The starting design is an 84-residue minibinder set against an HPr family phosphocarrier protein from Bacillaceae.

Target: MIEKQYTIMASTGFARAATLLVRAACKVHAHITLLYQEKSVELKHPPKSLIEVMTLGITPGTQIQIRAEGIDEEQALQEIEELMEKSGLIYLQS

Starting design: DDDDEELINYLSYRFWYIFIKLVDNEDDDDRFFSEILIKKLEKIIKKLEKIAKKNKKLKKLALKLIKVARQFLADYRQYVKKKQ

The predicted pose of the binder on its target:
Amino acid sequence: MIEKQYTIMASTGFARAATLLVRAACKVHAHITLLYQEKSVELKHPPKSLIEVMTLGITPGTQIQIRAEGIDEEQALQEIEELMEKSGLIYLQS
Amino acid sequence: DDDDEELINYLSYRFWYIFIKLVDNEDDDDRFFSEILIKKLEKIIKKLEKIAKKNKKLKKLALKLIKVARQFLADYRQYVKKKQ
């Protein structure tokens, strides 16, 4: 099991990005969970997962954690991280 | 508990299907196809508005789905506009 924290950008595309995120979670073997302010959503159950993510009240400038648990957990998290960056959902600063 | 509960569940899966099709084809120049999908989504929103007015049990869920669908449309339109 691995977990990483990300800062949410000021977003004009959160619903689009959340749609892509849930879709990506459905394509990997690992269980993918989004954590926000002591709430959690398992991402592999659309449309329910999308509705739950959209109702978390995530605001720009706050943090989420993505938890990946499974045989491909490291690759799955990397793919999801790249998707979130490409879609403008998160800012990656190294 | 009745036909409205099954309808609202069906409409939520239709939202998901439309969202995926729009995102999968967002780099496509076929604006006719995307406008068809957007019109279908707007019709689904109208059906949810009717459920919210007539069904007290499902009103909160219907309003939540409407909010999600309208948010997606706004985000999608802005994304397509920026890609010029």
């Amino acid at each position: 099991m691995i977990e990483k924290q990300y800062t949410i950008m000021a977003s004009t595309g959160f619903a689009r990005a959340a749609t892509l995120l849930v879709r990506a979670a459905c394509k990997v073997h690992a269980h993918i969970t989004l954590l926000y302010q002591e709430k959690s959503v398992e991402l592999k159950h659309p449309p329910k997962s999308l509705i739950e993510v959209m109702t978390l009240g995530i605001t720009p400038g706050t943090q989420i954690q993505i938890r990946a648990e499974g045989i491909d957990e490291e690759q799955a998290l990397q793919e999801i991280e790249e998707l979130m960056e490409k879609s403008g959902l998160i800012y990656l600063q190294s | 508990d009745d036909d409205d509960e099954e309808l609202i569940n069906y409409l939520s899966y239709r939202f998901w299907y439309i969202f995926i099709k729009l995102v999968d084809n967002e780099d496509d120049d076929d604006r006719f196809f995307s406008e068809i999908l957007i019109k279908k989504l707007e019709k689904i929103i109208k059906k949810l508005e009717k459920i919210a007015k007539k069904n007290k049990k499902l009103k909160k869920l219907a309003l939540k789905l409407i909010k999600v669908a309208r948010q997606f449309l706004a985000d999608y339109r802005q994304y397509v506009k920026k890609k010029q």

All structures and binding outcomes here are computed, not measured. Binder helix 1 lays W16 across target T19, V22, R23, P46 and L50, while binder D24 and E26 form salt bridges with target R23 and R16, respectively. Helix 3 brings V68 against target I51 and M54, and F72 against target A15, R16 and T19.

Step 1 is D75Q, and predicted binding deteriorates. On helix 3, D75 hydrogen-bonds to the backbone of target F14 and A15; glutamine keeps only the A15 bond. A short carboxylate probably suits the exposed backbone amides at the start of this target helix better. D75 stays.

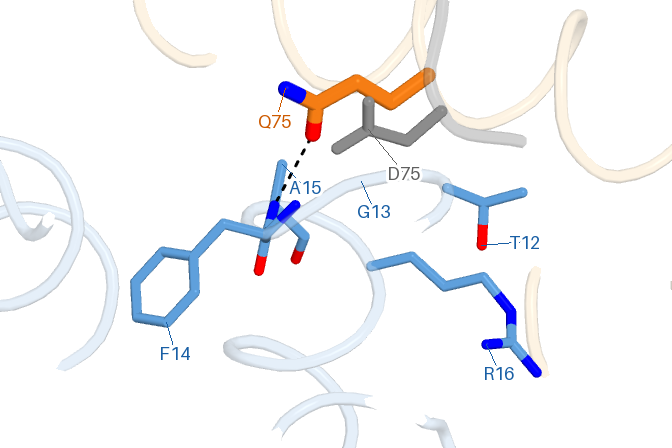
D75Q beside target G13, F14 and A15, with the old side chain gray, the new one orange and target residues blue. These views use one predicted model apiece and draw its polar contacts as dashes; the text goes by what most predictions agree on, which may be fewer bonds.

Given N55D in step 2, the variant is expected to bind about as well as the starting design. Neither side chain makes lasting contact with the target from this binder loop, which likely explains the indifference. The edit is not kept.

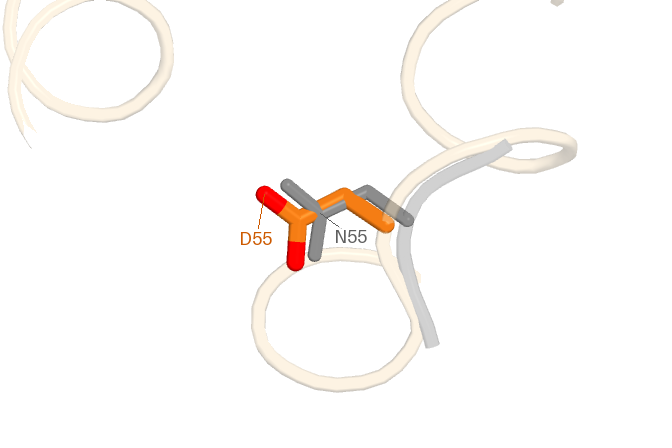
N55D, with no target residue near enough to draw.

From what the model says, step 3, S12M+F19Y+Y79E, greatly diminishes binding. On helix 1, M12 adds target I51, and Y19 trades target L50 for T19. On helix 3, E79 loses the tyrosine's hydrogen bond and packing with target R16. Opposite charge apparently does not guarantee a salt bridge, though no single edit can be blamed. All are dropped.

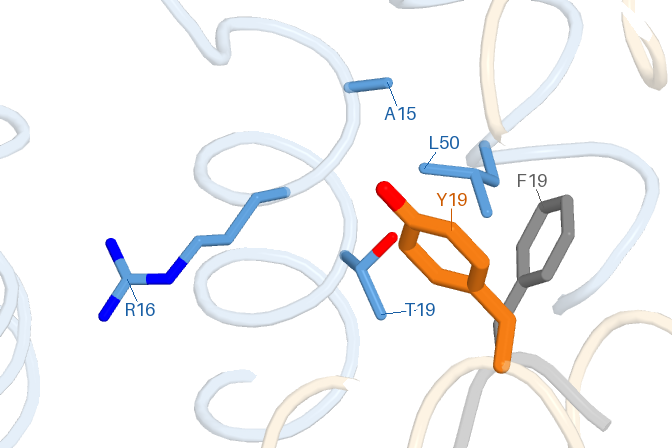
F19Y with target A15, R16, T19 and L50.

Step 4 examines V23L, and the result is a predicted gain in binding. Valine on helix 1 reaches only target L20; leucine also reaches R16 and T19, and binder F19 picks up target T19. The longer hydrophobic side chain seems to fill space that valine leaves open. This becomes the best design so far.

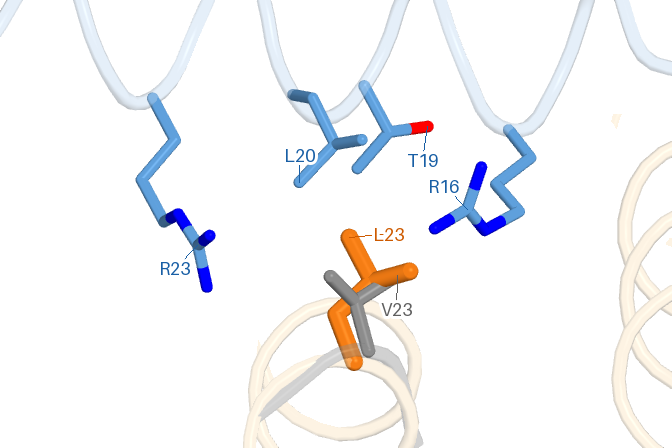
V23L with target R16, T19, L20 and R23.

Against that baseline, D24N in step 5 leaves computed affinity about level. The salt bridge from helix 1 to target R23 becomes a hydrogen bond, suggesting that a neutral polar partner suffices. D24 is retained.

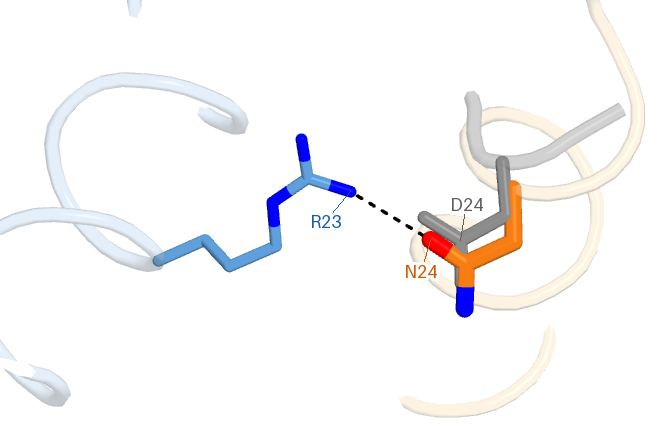
D24N beside target R23.

The thing to know about step 6, K64R+Q71N+F72E, is that it sharply weakens the modelled interaction. The variant cannot be placed reliably, so its contacts are unknown. Before these helix 3 edits, K64 only grazes the target, Q71 meets target A15 and M54, and F72 covers target A15, R16 and T19. Putting a charge in that ring's place is a plausible cost. Nothing carries forward.

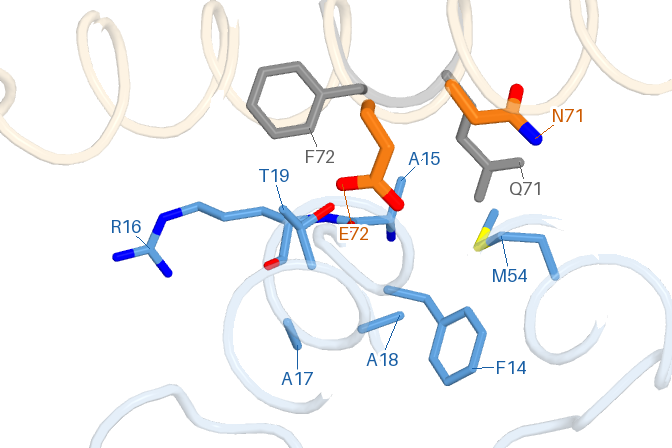
Q71N+F72E overlaid on the earlier design's pose, near target A15, R16, T19 and M54.

The takeaway for step 7, F19R+E26T+V68S, is that predicted binding deteriorates badly. Again there is no dependable pose. The edits remove binder E26's salt bridge to target R16 and the hydrophobic side chains of binder F19 and V68, which share target L50. Polar replacements probably suit that patch poorly. The set is discarded.

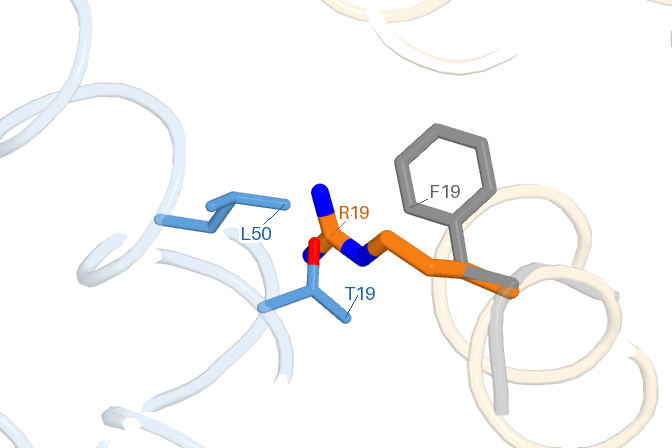
F19R overlaid on the earlier design's pose, with target T19 and L50.

Given E26D in step 8, binding is expected to fall short of the best design so far. Glutamate on helix 1 lies along target R16 and pairs with its charge; aspartate hardly reaches it. Binder F72 and D75 also lose contacts with that residue. Since charge is unchanged, length appears to matter. E26 stays.

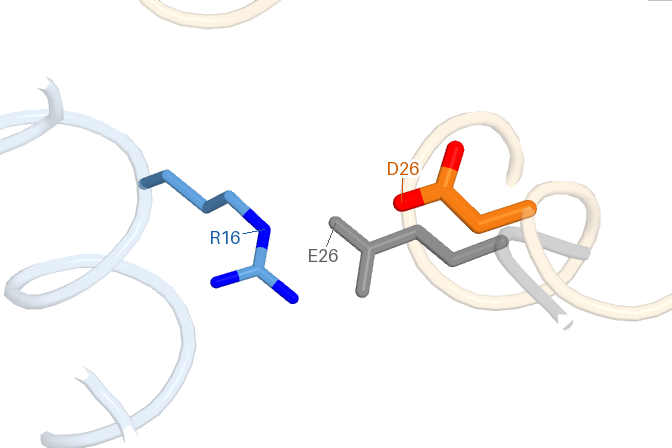
E26D beside target R16.

According to the model, step 9, E26Q+F72L+D75Q, likely diminishes binding. Binder Q26 holds target R16 with a hydrogen bond instead of a salt bridge, and binder L72 leaves target R16 and T19 for L50 and M54. Binder Q75 keeps only the backbone bond to target A15, echoing step 1, so it plausibly contributes to the loss. None is kept.

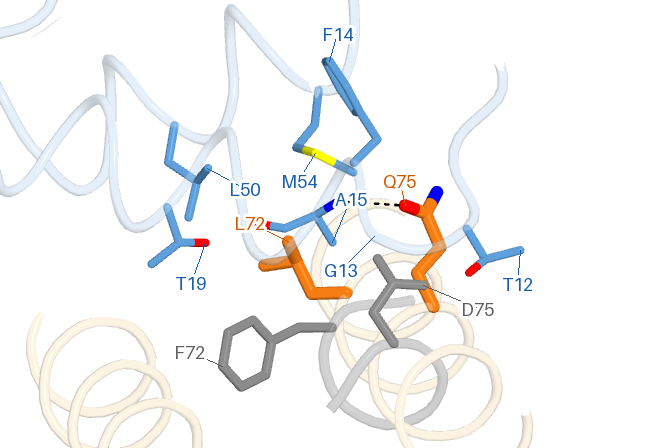
F72L+D75Q with target G13, F14, A15, T19, L50 and M54.

Step 10 tests D24W, and the result is a loss in computed binding. The salt bridge to target R23 disappears, and the tryptophan finds no stable contact. Binder V68 and F72 also lose target I51 and R16, respectively, so the bulky ring may disturb the wider fit. D24 stays.

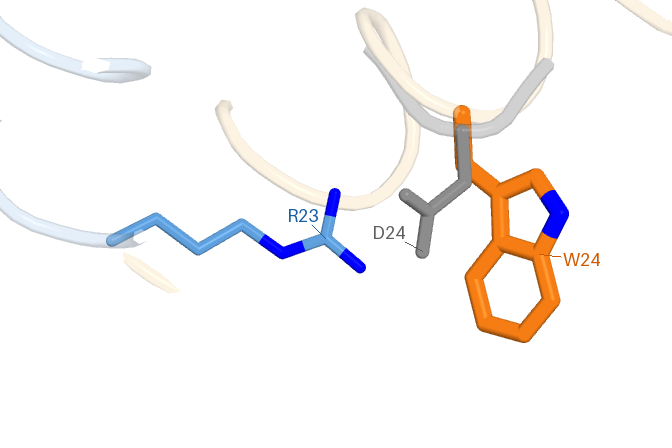
D24W beside target R23.

Relative to the best design so far, L23M+E26F+F72L in step 11 greatly lowers predicted affinity. Binder M23 loses target T19, binder F26 abandons target R16, and binder L72 moves off both. Thinner coverage of these two target residues is a likely cause, though the individual costs are unresolved. All are dropped.

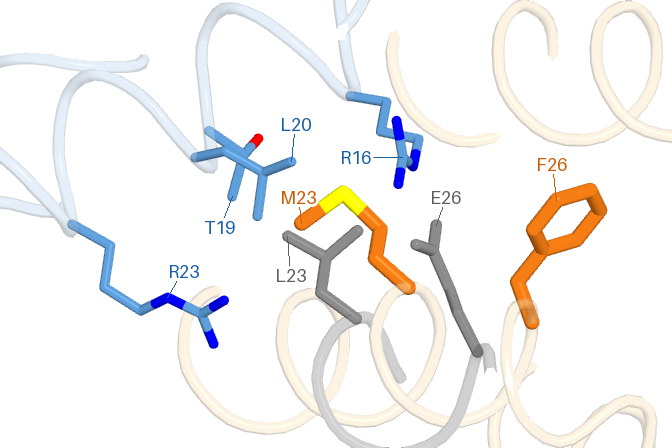
L23M+E26F with target R16, T19, L20 and R23.

What matters about step 12, Y13H+F19Y+K82N, is that it weakens the modelled interaction. On helix 1, H13 still rests on target P47, while Y19 keeps target L50 but loses T19. On helix 3, N82 gives up only a glancing touch on target T12. The added hydroxyl at binder position 19 may fit poorly, but it is not tested alone. The edits are set aside.

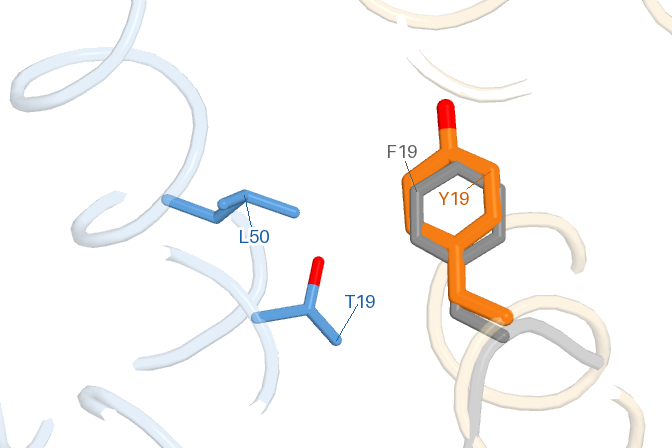
F19Y with target T19 and L50.

For step 13, D24S+F72W+Y79Q, the takeaway is that predicted binding holds roughly steady. Binder S24 nearly lets go of target R23. On helix 3, W72 meets target A15 and M54 and hydrogen-bonds to T19, while Q79 touches target G13 and R16. Gains may offset losses. The design with V23L alone remains the baseline.

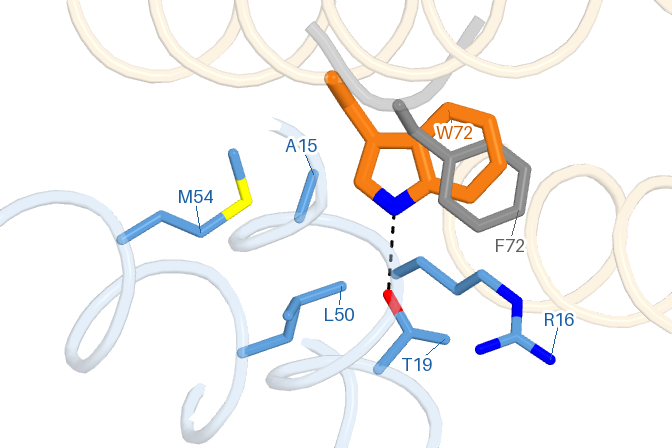
F72W with target A15, R16, T19, L50 and M54.

Given F19L+I20N+K82A in step 14, the variant is expected to surpass the best design so far in binding. On helix 1, N20 replaces simple packing against target R23 with hydrogen bonds, including one involving backbone. Binder L19 keeps target T19, while binder F15 takes over target L50. Binder A82 sits clear of the target. The new bonds and the repacking could both help, and neither is isolated. All three edits carry forward.

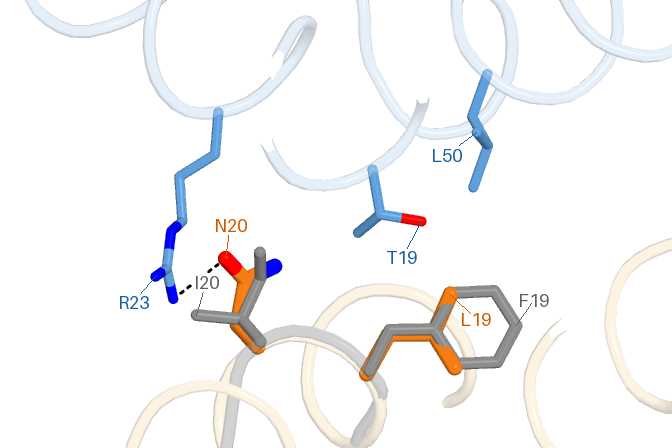
F19L+I20N with target T19, R23 and L50.

From this new baseline, L23M in step 15 lowers predicted affinity. Methionine keeps target R16, L20 and R23 but loses T19, as in step 11, and binder N20 loses its backbone hydrogen bond with target R23. Leucine's branched shape seems to fill the site better than a flexible, unbranched chain. L23 stays.

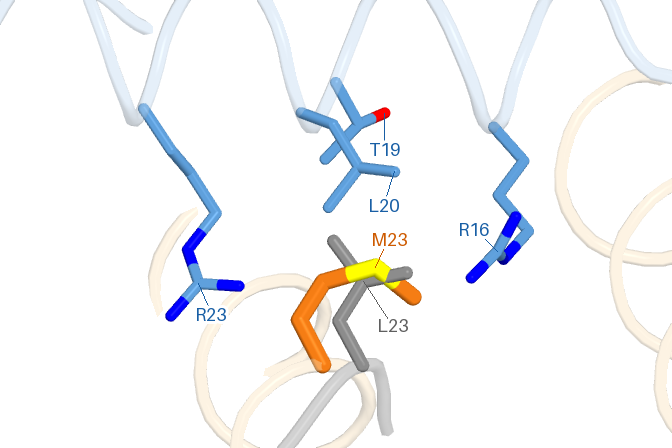
L23M with target R16, T19, L20 and R23.

The point to note for step 16, F15I, is that it leaves the modelled interaction about the same. Isoleucine on helix 1 loses the ring's contact with target L50, perhaps at little cost because binder W16 and V68 also cover it. F15 is retained.

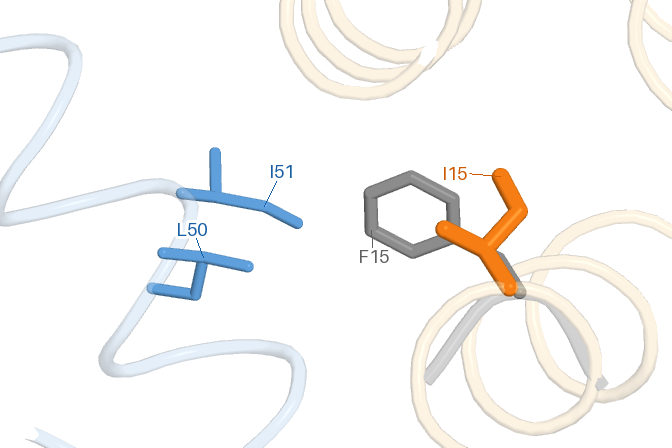
F15I beside target L50 and I51.

The best design overall comes from step 14 and carries F19L+I20N+V23L+K82A. It is predicted to bind far better than the start, with a confidently modelled interface.

Final design: DDDDEELINYLSYRFWYILNKLLDNEDDDDRFFSEILIKKLEKIIKKLEKIAKKNKKLKKLALKLIKVARQFLADYRQYVKAKQ

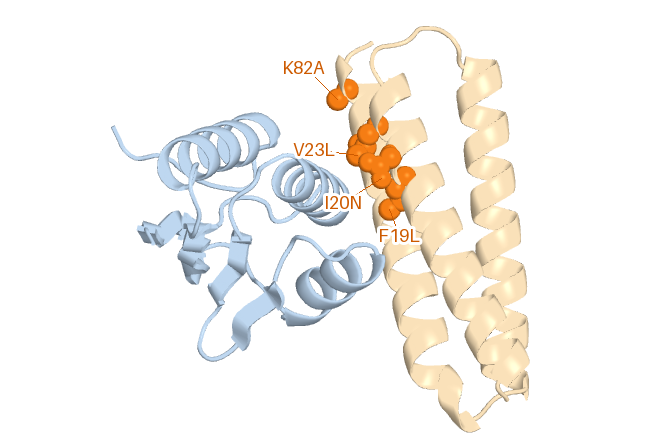
The whole final complex, with the target pale blue, the binder pale orange and side chains that differ from the start as orange spheres.

For this target, the predictions favor a hydrophobic center bordered by well-placed polar groups. Single edits give the clearest guidance: leucine at binder position 23 to span target R16, T19 and L20; glutamate at binder 26 to reach target R16; and aspartate at binder 75 to engage the target backbone from G13 to R16. Binder W16, V68 and F72 supply much of the remaining packing, judging by their contacts, though none is edited alone. Binder L19 and N20 are favored as part of a set with A82, and binder position 24 accepts aspartate or asparagine opposite target R23.

The predictions argue against shortening binder E26, and against glutamine at binder 75, methionine at 23 or tryptophan at 24. Less certainly, since the evidence comes from combined edits, they also disfavor tyrosine or arginine at binder 19, serine at 68, and glutamate or leucine at 72.